Nanobody variants against an archaeal dihydroneopterin aldolase

The target, dihydroneopterin aldolase, had the sequence: MPGDRETLADSRFRCNDRERACFEAGIKMATIYHQFVGTPFCERNVGDLEKTIAECIKVQPYVRDAEVSIRRGCGDKEDQYSYTSLTGDMIDATVVVELGGASVKAVMRYDAELGYPLMYIEDIQ

The starting binder, a 120-residue nanobody, had the sequence: QVQLQESGGGLVQPGGSLRLSCAASGFTISKALMYWVRQAPEKGLEWVSTIFPFDGMTYYKDSVKGRFTVSRDNAKNTLYLQMNSLKPEDAAQYYCAAIHWSGYGVHDYRGQGTQVTVSS

Computed backbone of the complex, before any changes:
Amino acid sequence: MPGDRETLADSRFRCNDRERACFEAGIKMATIYHQFVGTPFCERNVGDLEKTIAECIKVQPYVRDAEVSIRRGCGDKEDQYSYTSLTGDMIDATVVVELGGASVKAVMRYDAELGYPLMYIEDIQ
Amino acid sequence: QVQLQESGGGLVQPGGSLRLSCAASGFTISKALMYWVRQAPEKGLEWVSTIFPFDGMTYYKDSVKGRFTVSRDNAKNTLYLQMNSLKPEDAAQYYCAAIHWSGYGVHDYRGQGTQVTVSS
């Protein structure tokens, strides 16, 4: 049953393994952003949230590895024991997708020159 | 079908207690990130408490720490928020929220909420 569904899904892709691996890596980056941005967290639990996001992504299709680091911004003077909501500019994430013979490394990283969190393919093998 | 159903809200006097329940179906709460948020009239959503998947570590907003306790009953697949020593500023619509995942995706959910009113 799962193998048949997987085979049917694969048949829909009109691209090679490298192209599909890049597409899948993009989906995983978007998943981190859309499902976790807005999640409340505090200084005491940020490590648990980082781990939770990474574990969540690691179980997704074709993911070989995922690492998540959350950079806390300023606000320490008024928010030392309070909370904030996760924003994209706080996230440093790396996802490695392997599909067929292809390997793709995608990242999410705030780019200060652009002024927003850029999601991009860093390496293709 | 995923569903979150909050209950247990009501009217209480200052200093009183309530226990909110959030019955979950369609996923296993011990494997999800579960949290409570609340919204008072003319205010945005405010985080109250989180319980993390698996080991069940719990965290609270400073203003409710010591008064509120989040917990889950895995057998009933139900999240709880025990609220003691309630204050007028605790009056709000309380929402149960979840982020759940499997090998088929990641999903976030929020219930319709339950109203807590603290009389003055």

The site combined a helical surface of the target, including Q35, F36, D48, T52 and C56, with P40 on a strand and the loop residues R44, N45, Q60 and Y83. The binder's CDR3 covered target F36, C56 and Q60, its CDR2 lay around target D48, and its CDR1 and framework met at target P40. Numbering is sequential along each chain and follows no antibody scheme. All structures were predicted, and every binding outcome was inferred from them without experimental measurement.

The first variant, I99K/W101F/G103R, changed three CDR3 residues. I99 had rested on target F36 and W101 on target T52 and C56, while G103 had grazed target V59, Q60 and P61. Predicted affinity decreased sharply, and the starting design was kept. K99 hydrogen-bonded to the target backbone at Q35 and V37, F101 added target F36, and R103 formed a salt bridge with target E6. However, binder G105 lost its hydrogen bond to target Q60 and binder V106 left target T31 and C56, suggesting a less well seated loop.

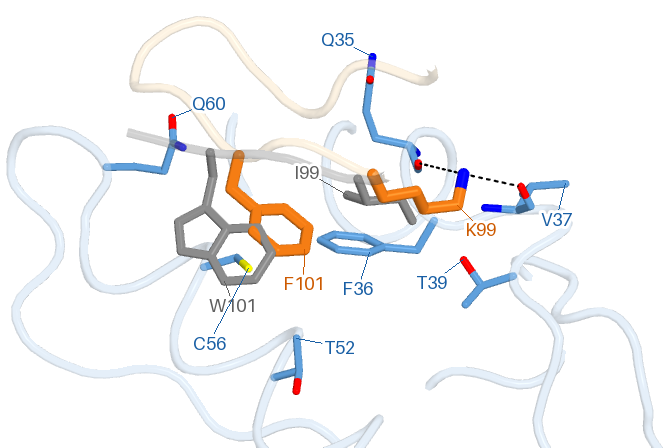
W101F and I99K near target Q35, F36, T52 and C56, with old side chains in gray, new ones in orange and target residues in blue. Only one of the repeated predictions is pictured each time, with dashes for its possible hydrogen bonds; the description keeps to bonds found in a majority of the models.

W101F alone replaced the tryptophan lying against target T52 and C56. It scored far below the starting design. The phenylalanine kept target C56 and reached V59 but lost T52, so a single ring probably covered this helix less well than the larger indole.

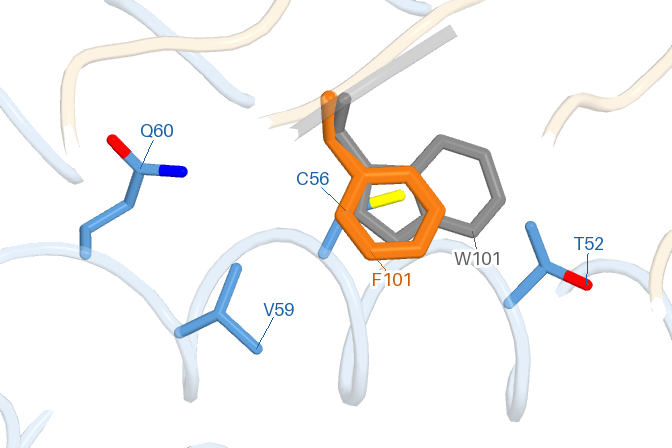
W101F with target T52, C56, V59 and Q60.

Y59K/G105A/D108Y spanned CDR2 and CDR3. Y59 had contacted target R44 and N45 and hydrogen-bonded to D48, G105 had made a backbone hydrogen bond to target Q60, and D108 had brushed target Q35. The variant fell far below the start, and its position on the target could not be predicted reliably. A lysine near target R44 or a methyl group added at the glycine may have been unfavorable, but the effects could not be separated.

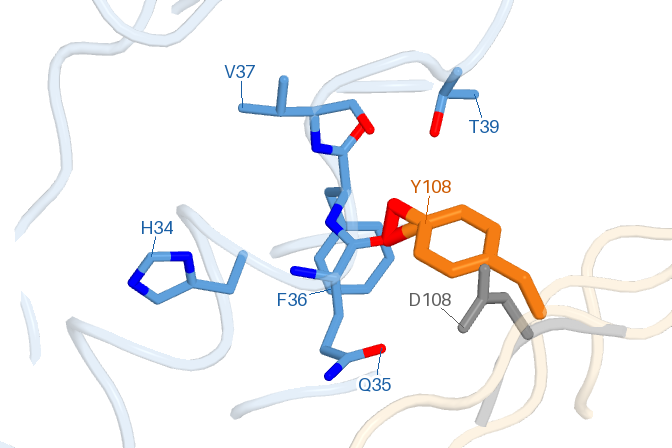
D108Y with target H34, Q35, F36, V37 and T39.

I99L moved the branch point of the CDR3 side chain resting on target F36. The decrease in predicted affinity was large. Leucine still contacted target F36 and added T39, so the contacts did not explain the loss.

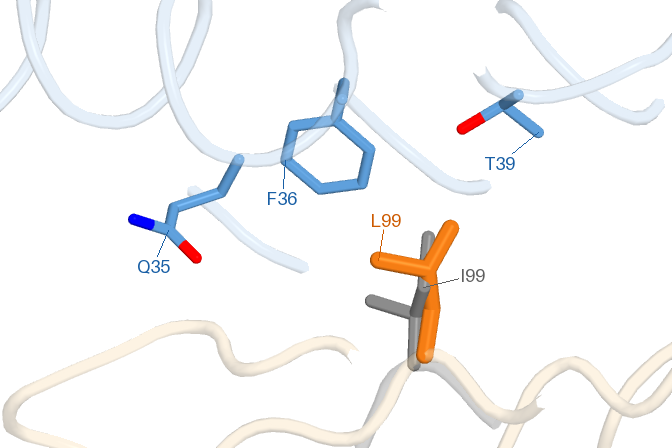
I99L with target Q35, F36 and T39.

In CDR2, M57N replaced a methionine that only skimmed target D48. Predicted affinity increased, making this the best design so far. The asparagine hydrogen-bonded to target D48, although the benefit may simply have come from removing a long, flexible side chain that contributed little contact.

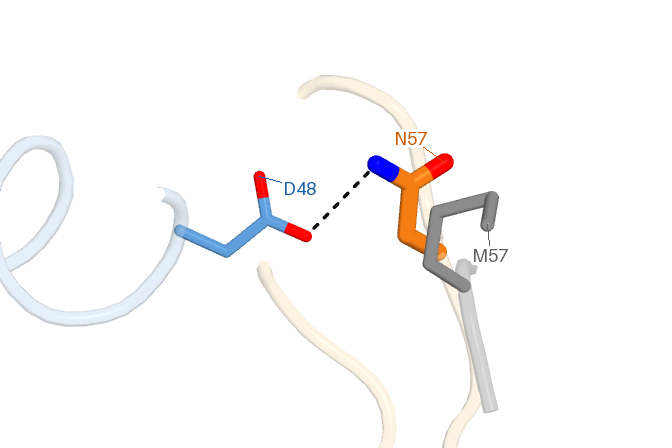
M57N beside target D48.

On that background, D108S changed the CDR3 aspartate at the edge of target Q35. It scored above the best design so far and was carried forward with M57N. Serine made two kinds of hydrogen bond to target Q35, one involving the backbone. A small, neutral residue probably approached the glutamine more easily than a carboxylate, which is costly to strip of water.

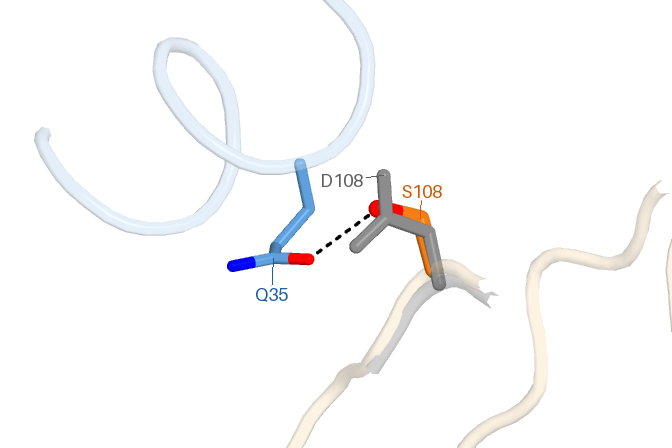
D108S beside target Q35.

H100V altered a CDR3 residue with no persistent target contact. Predicted affinity was essentially unchanged, and histidine was kept. Valine made no lasting contact either, consistent with a position outside the interface.

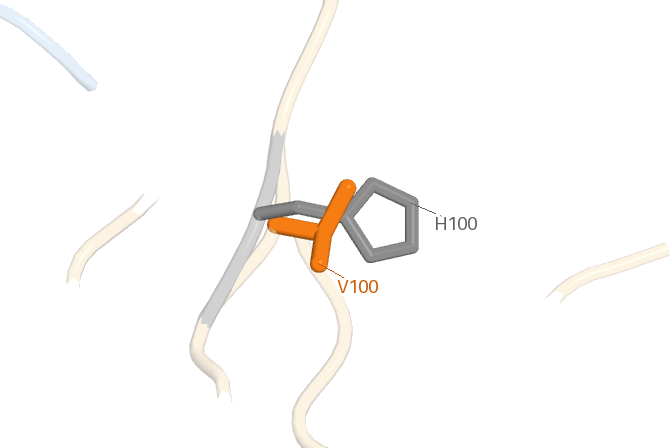
H100V, with no target residue close enough to be drawn.

W101M put a flexible chain in place of the indole on target T52 and C56. This variant scored below the best design so far. Methionine held only target C56, although binder I99 gained target T39. Hydrophobic character alone apparently could not replace the broad face of tryptophan.

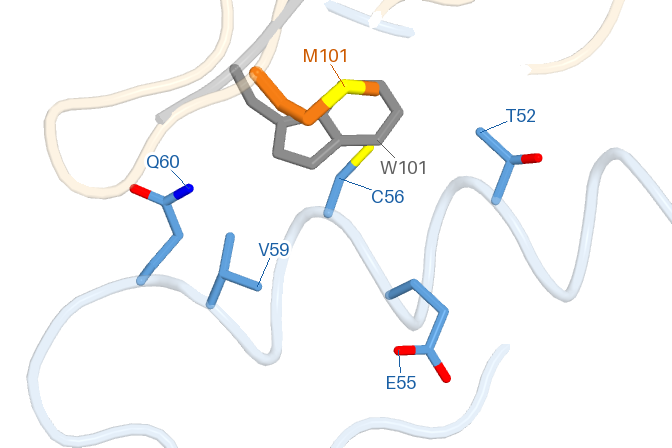
W101M with target T52, E55, C56, V59 and Q60.

Y104L exchanged a CDR3 tyrosine that made glancing contact with target Q60. It scored about level with the best design so far and was not retained. Leucine touched target Q60 just as lightly, suggesting that the ring contributed little.

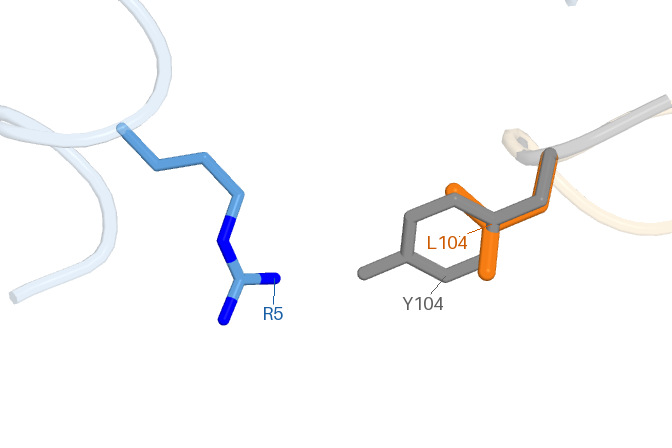
Y104L with target R5.

W101K introduced a positive charge where tryptophan had covered target T52 and C56. Predicted affinity decreased steeply, and no reliable binding arrangement emerged. Lysine probably both removed the flat packing surface and brought a charge to an uncharged patch.

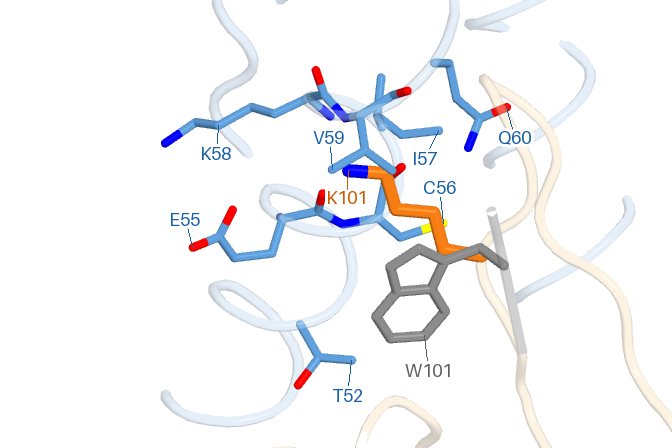
W101K laid onto the earlier design's pose, with target T52, E55, C56, K58 and Q60.

Y59I/V106I/S108R changed three contacting residues. Y59 had lain against target R44, N45 and D48, V106 against target T31, Q35, F36, C56 and Q60, and S108 had hydrogen-bonded to target Q35. The combination scored below the best design so far. I59 shifted to target F41 and C42 and lacked the tyrosine's hydrogen bond to D48, I106 lost target F36, and R108 bonded only to the backbone of target Q35. Binder Y35 also lost target P40, and binder W47 lost its contact with target C42 and its hydrogen bond to Y83. This suggested a wider shift, attributable to no single mutation.

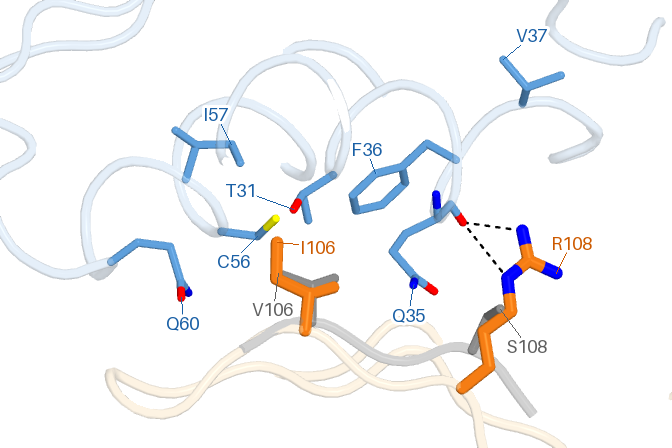
V106I and S108R with target T31, Q35, F36, C56 and Q60.

In CDR1, Y35H replaced the tyrosine that sat against target P40. Predicted affinity decreased. Histidine still touched the proline, and binder K61 gained target Y81. Aromatic rings pair well with proline, and the smaller, more polar imidazole was probably the poorer partner.

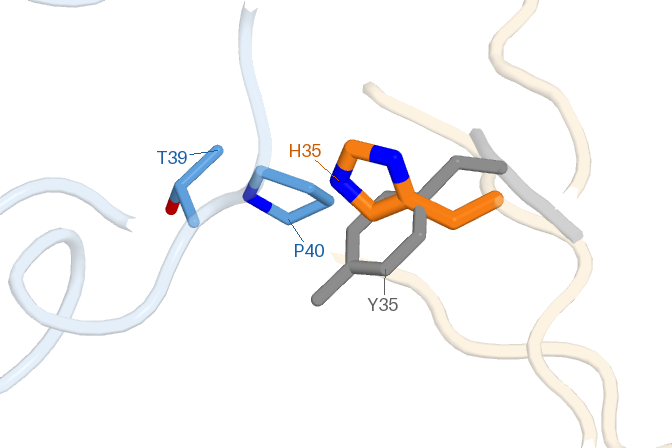
Y35H with target T39 and P40.

F54D/H100V/G103K combined one CDR2 and two CDR3 mutations. Neither F54 nor H100 had made stable target contact, and G103 had only grazed target V59, Q60 and P61. The variant scored above the best design so far, and all three mutations were carried forward. D54 and V100 also lacked stable contacts, while K103 kept the glycine's light contacts and just reached target E6. Attraction to that glutamate or removal of an exposed phenylalanine may have helped, but the contacts gave no clear explanation.

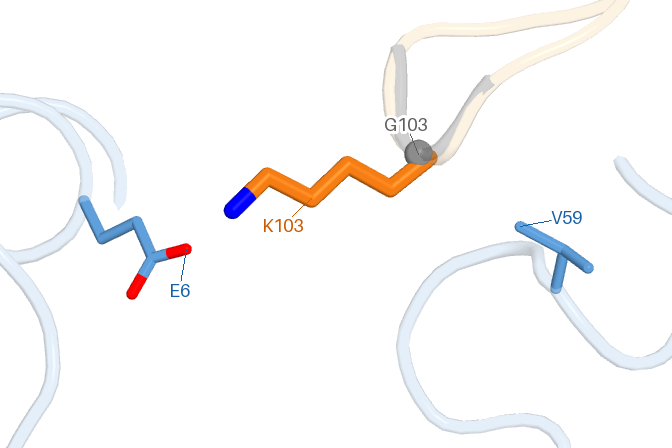
G103K with target E6 and V59.

V106Q placed a polar side chain where the CDR3 valine had nestled among target T31, Q35, F36 and C56. It scored far below the best design so far. Glutamine kept the other contacts but lost target F36, as isoleucine had. The pocket appeared to suit a compact, nonpolar residue.

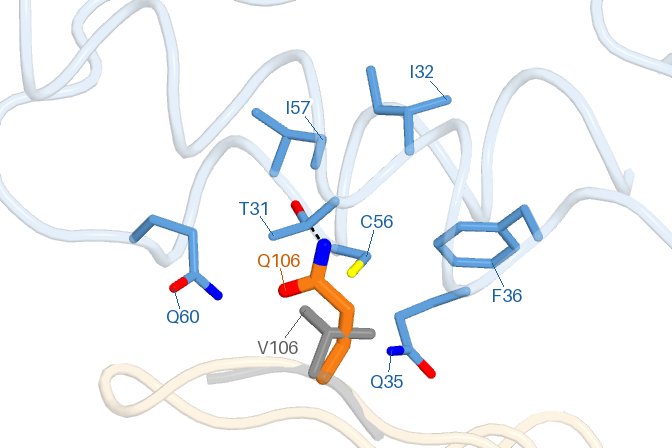
V106Q with target T31, Q35, F36 and C56.

N57V removed the CDR2 amide that hydrogen-bonded to target D48. Predicted affinity stayed about the same, and asparagine was kept. Valine made only marginal contact with target D48, so the earlier gain from M57N probably owed more to replacing methionine with a shorter residue than to the hydrogen bond.

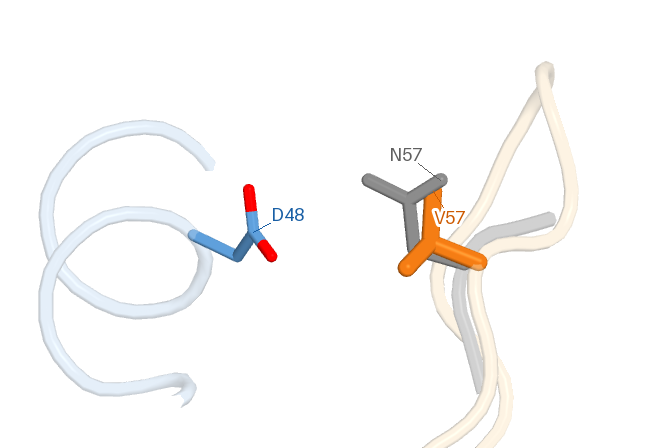
N57V beside target D48.

The best design overall carried F54D/M57N/H100V/G103K/D108S. It scored far above the start, and its interface was predicted with confidence.

Its sequence was: QVQLQESGGGLVQPGGSLRLSCAASGFTISKALMYWVRQAPEKGLEWVSTIFPDDGNTYYKDSVKGRFTVSRDNAKNTLYLQMNSLKPEDAAQYYCAAIVWSKYGVHSYRGQGTQVTVSS

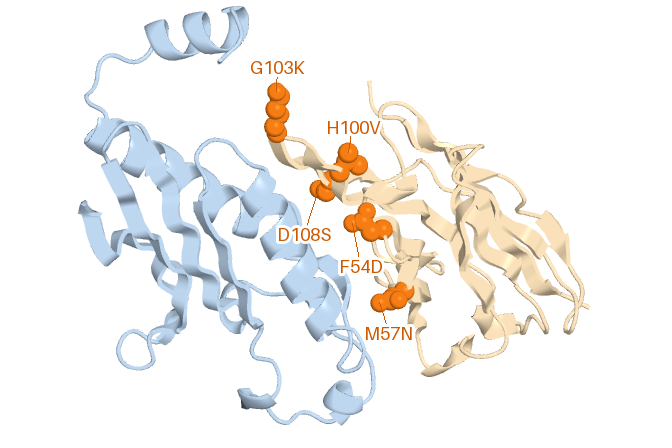
The whole final complex, with the target in pale blue, the binder in pale orange and the side chains that differ from the start as orange spheres.

Against this target, the predictions favored closely fitted hydrophobic residues in the binder's CDR3: isoleucine at 99 on target F36, tryptophan at 101 across target T52 and C56, and valine at 106 among target T31, Q35, F36 and C56. Around this core they favored tyrosine at 35 on target P40, a short residue at 57 beside target D48, and serine at 108 bonding to target Q35. The best design also kept binder W47 on target P40 and Y83, binder F52 and Y59 around target N45 and D48, the salt bridge from binder D62 to target R44, and backbone hydrogen bonds from binder S102 and G105 to target Q60, though none was tested alone. Binder positions 100 and 104 tolerated substitution, and charges at the peripheral positions 54 and 103 were favored as part of one combination. The predictions argued against smaller or charged residues at 101, a longer polar residue at 106, histidine at 35, and even the conservative exchange to leucine at 99.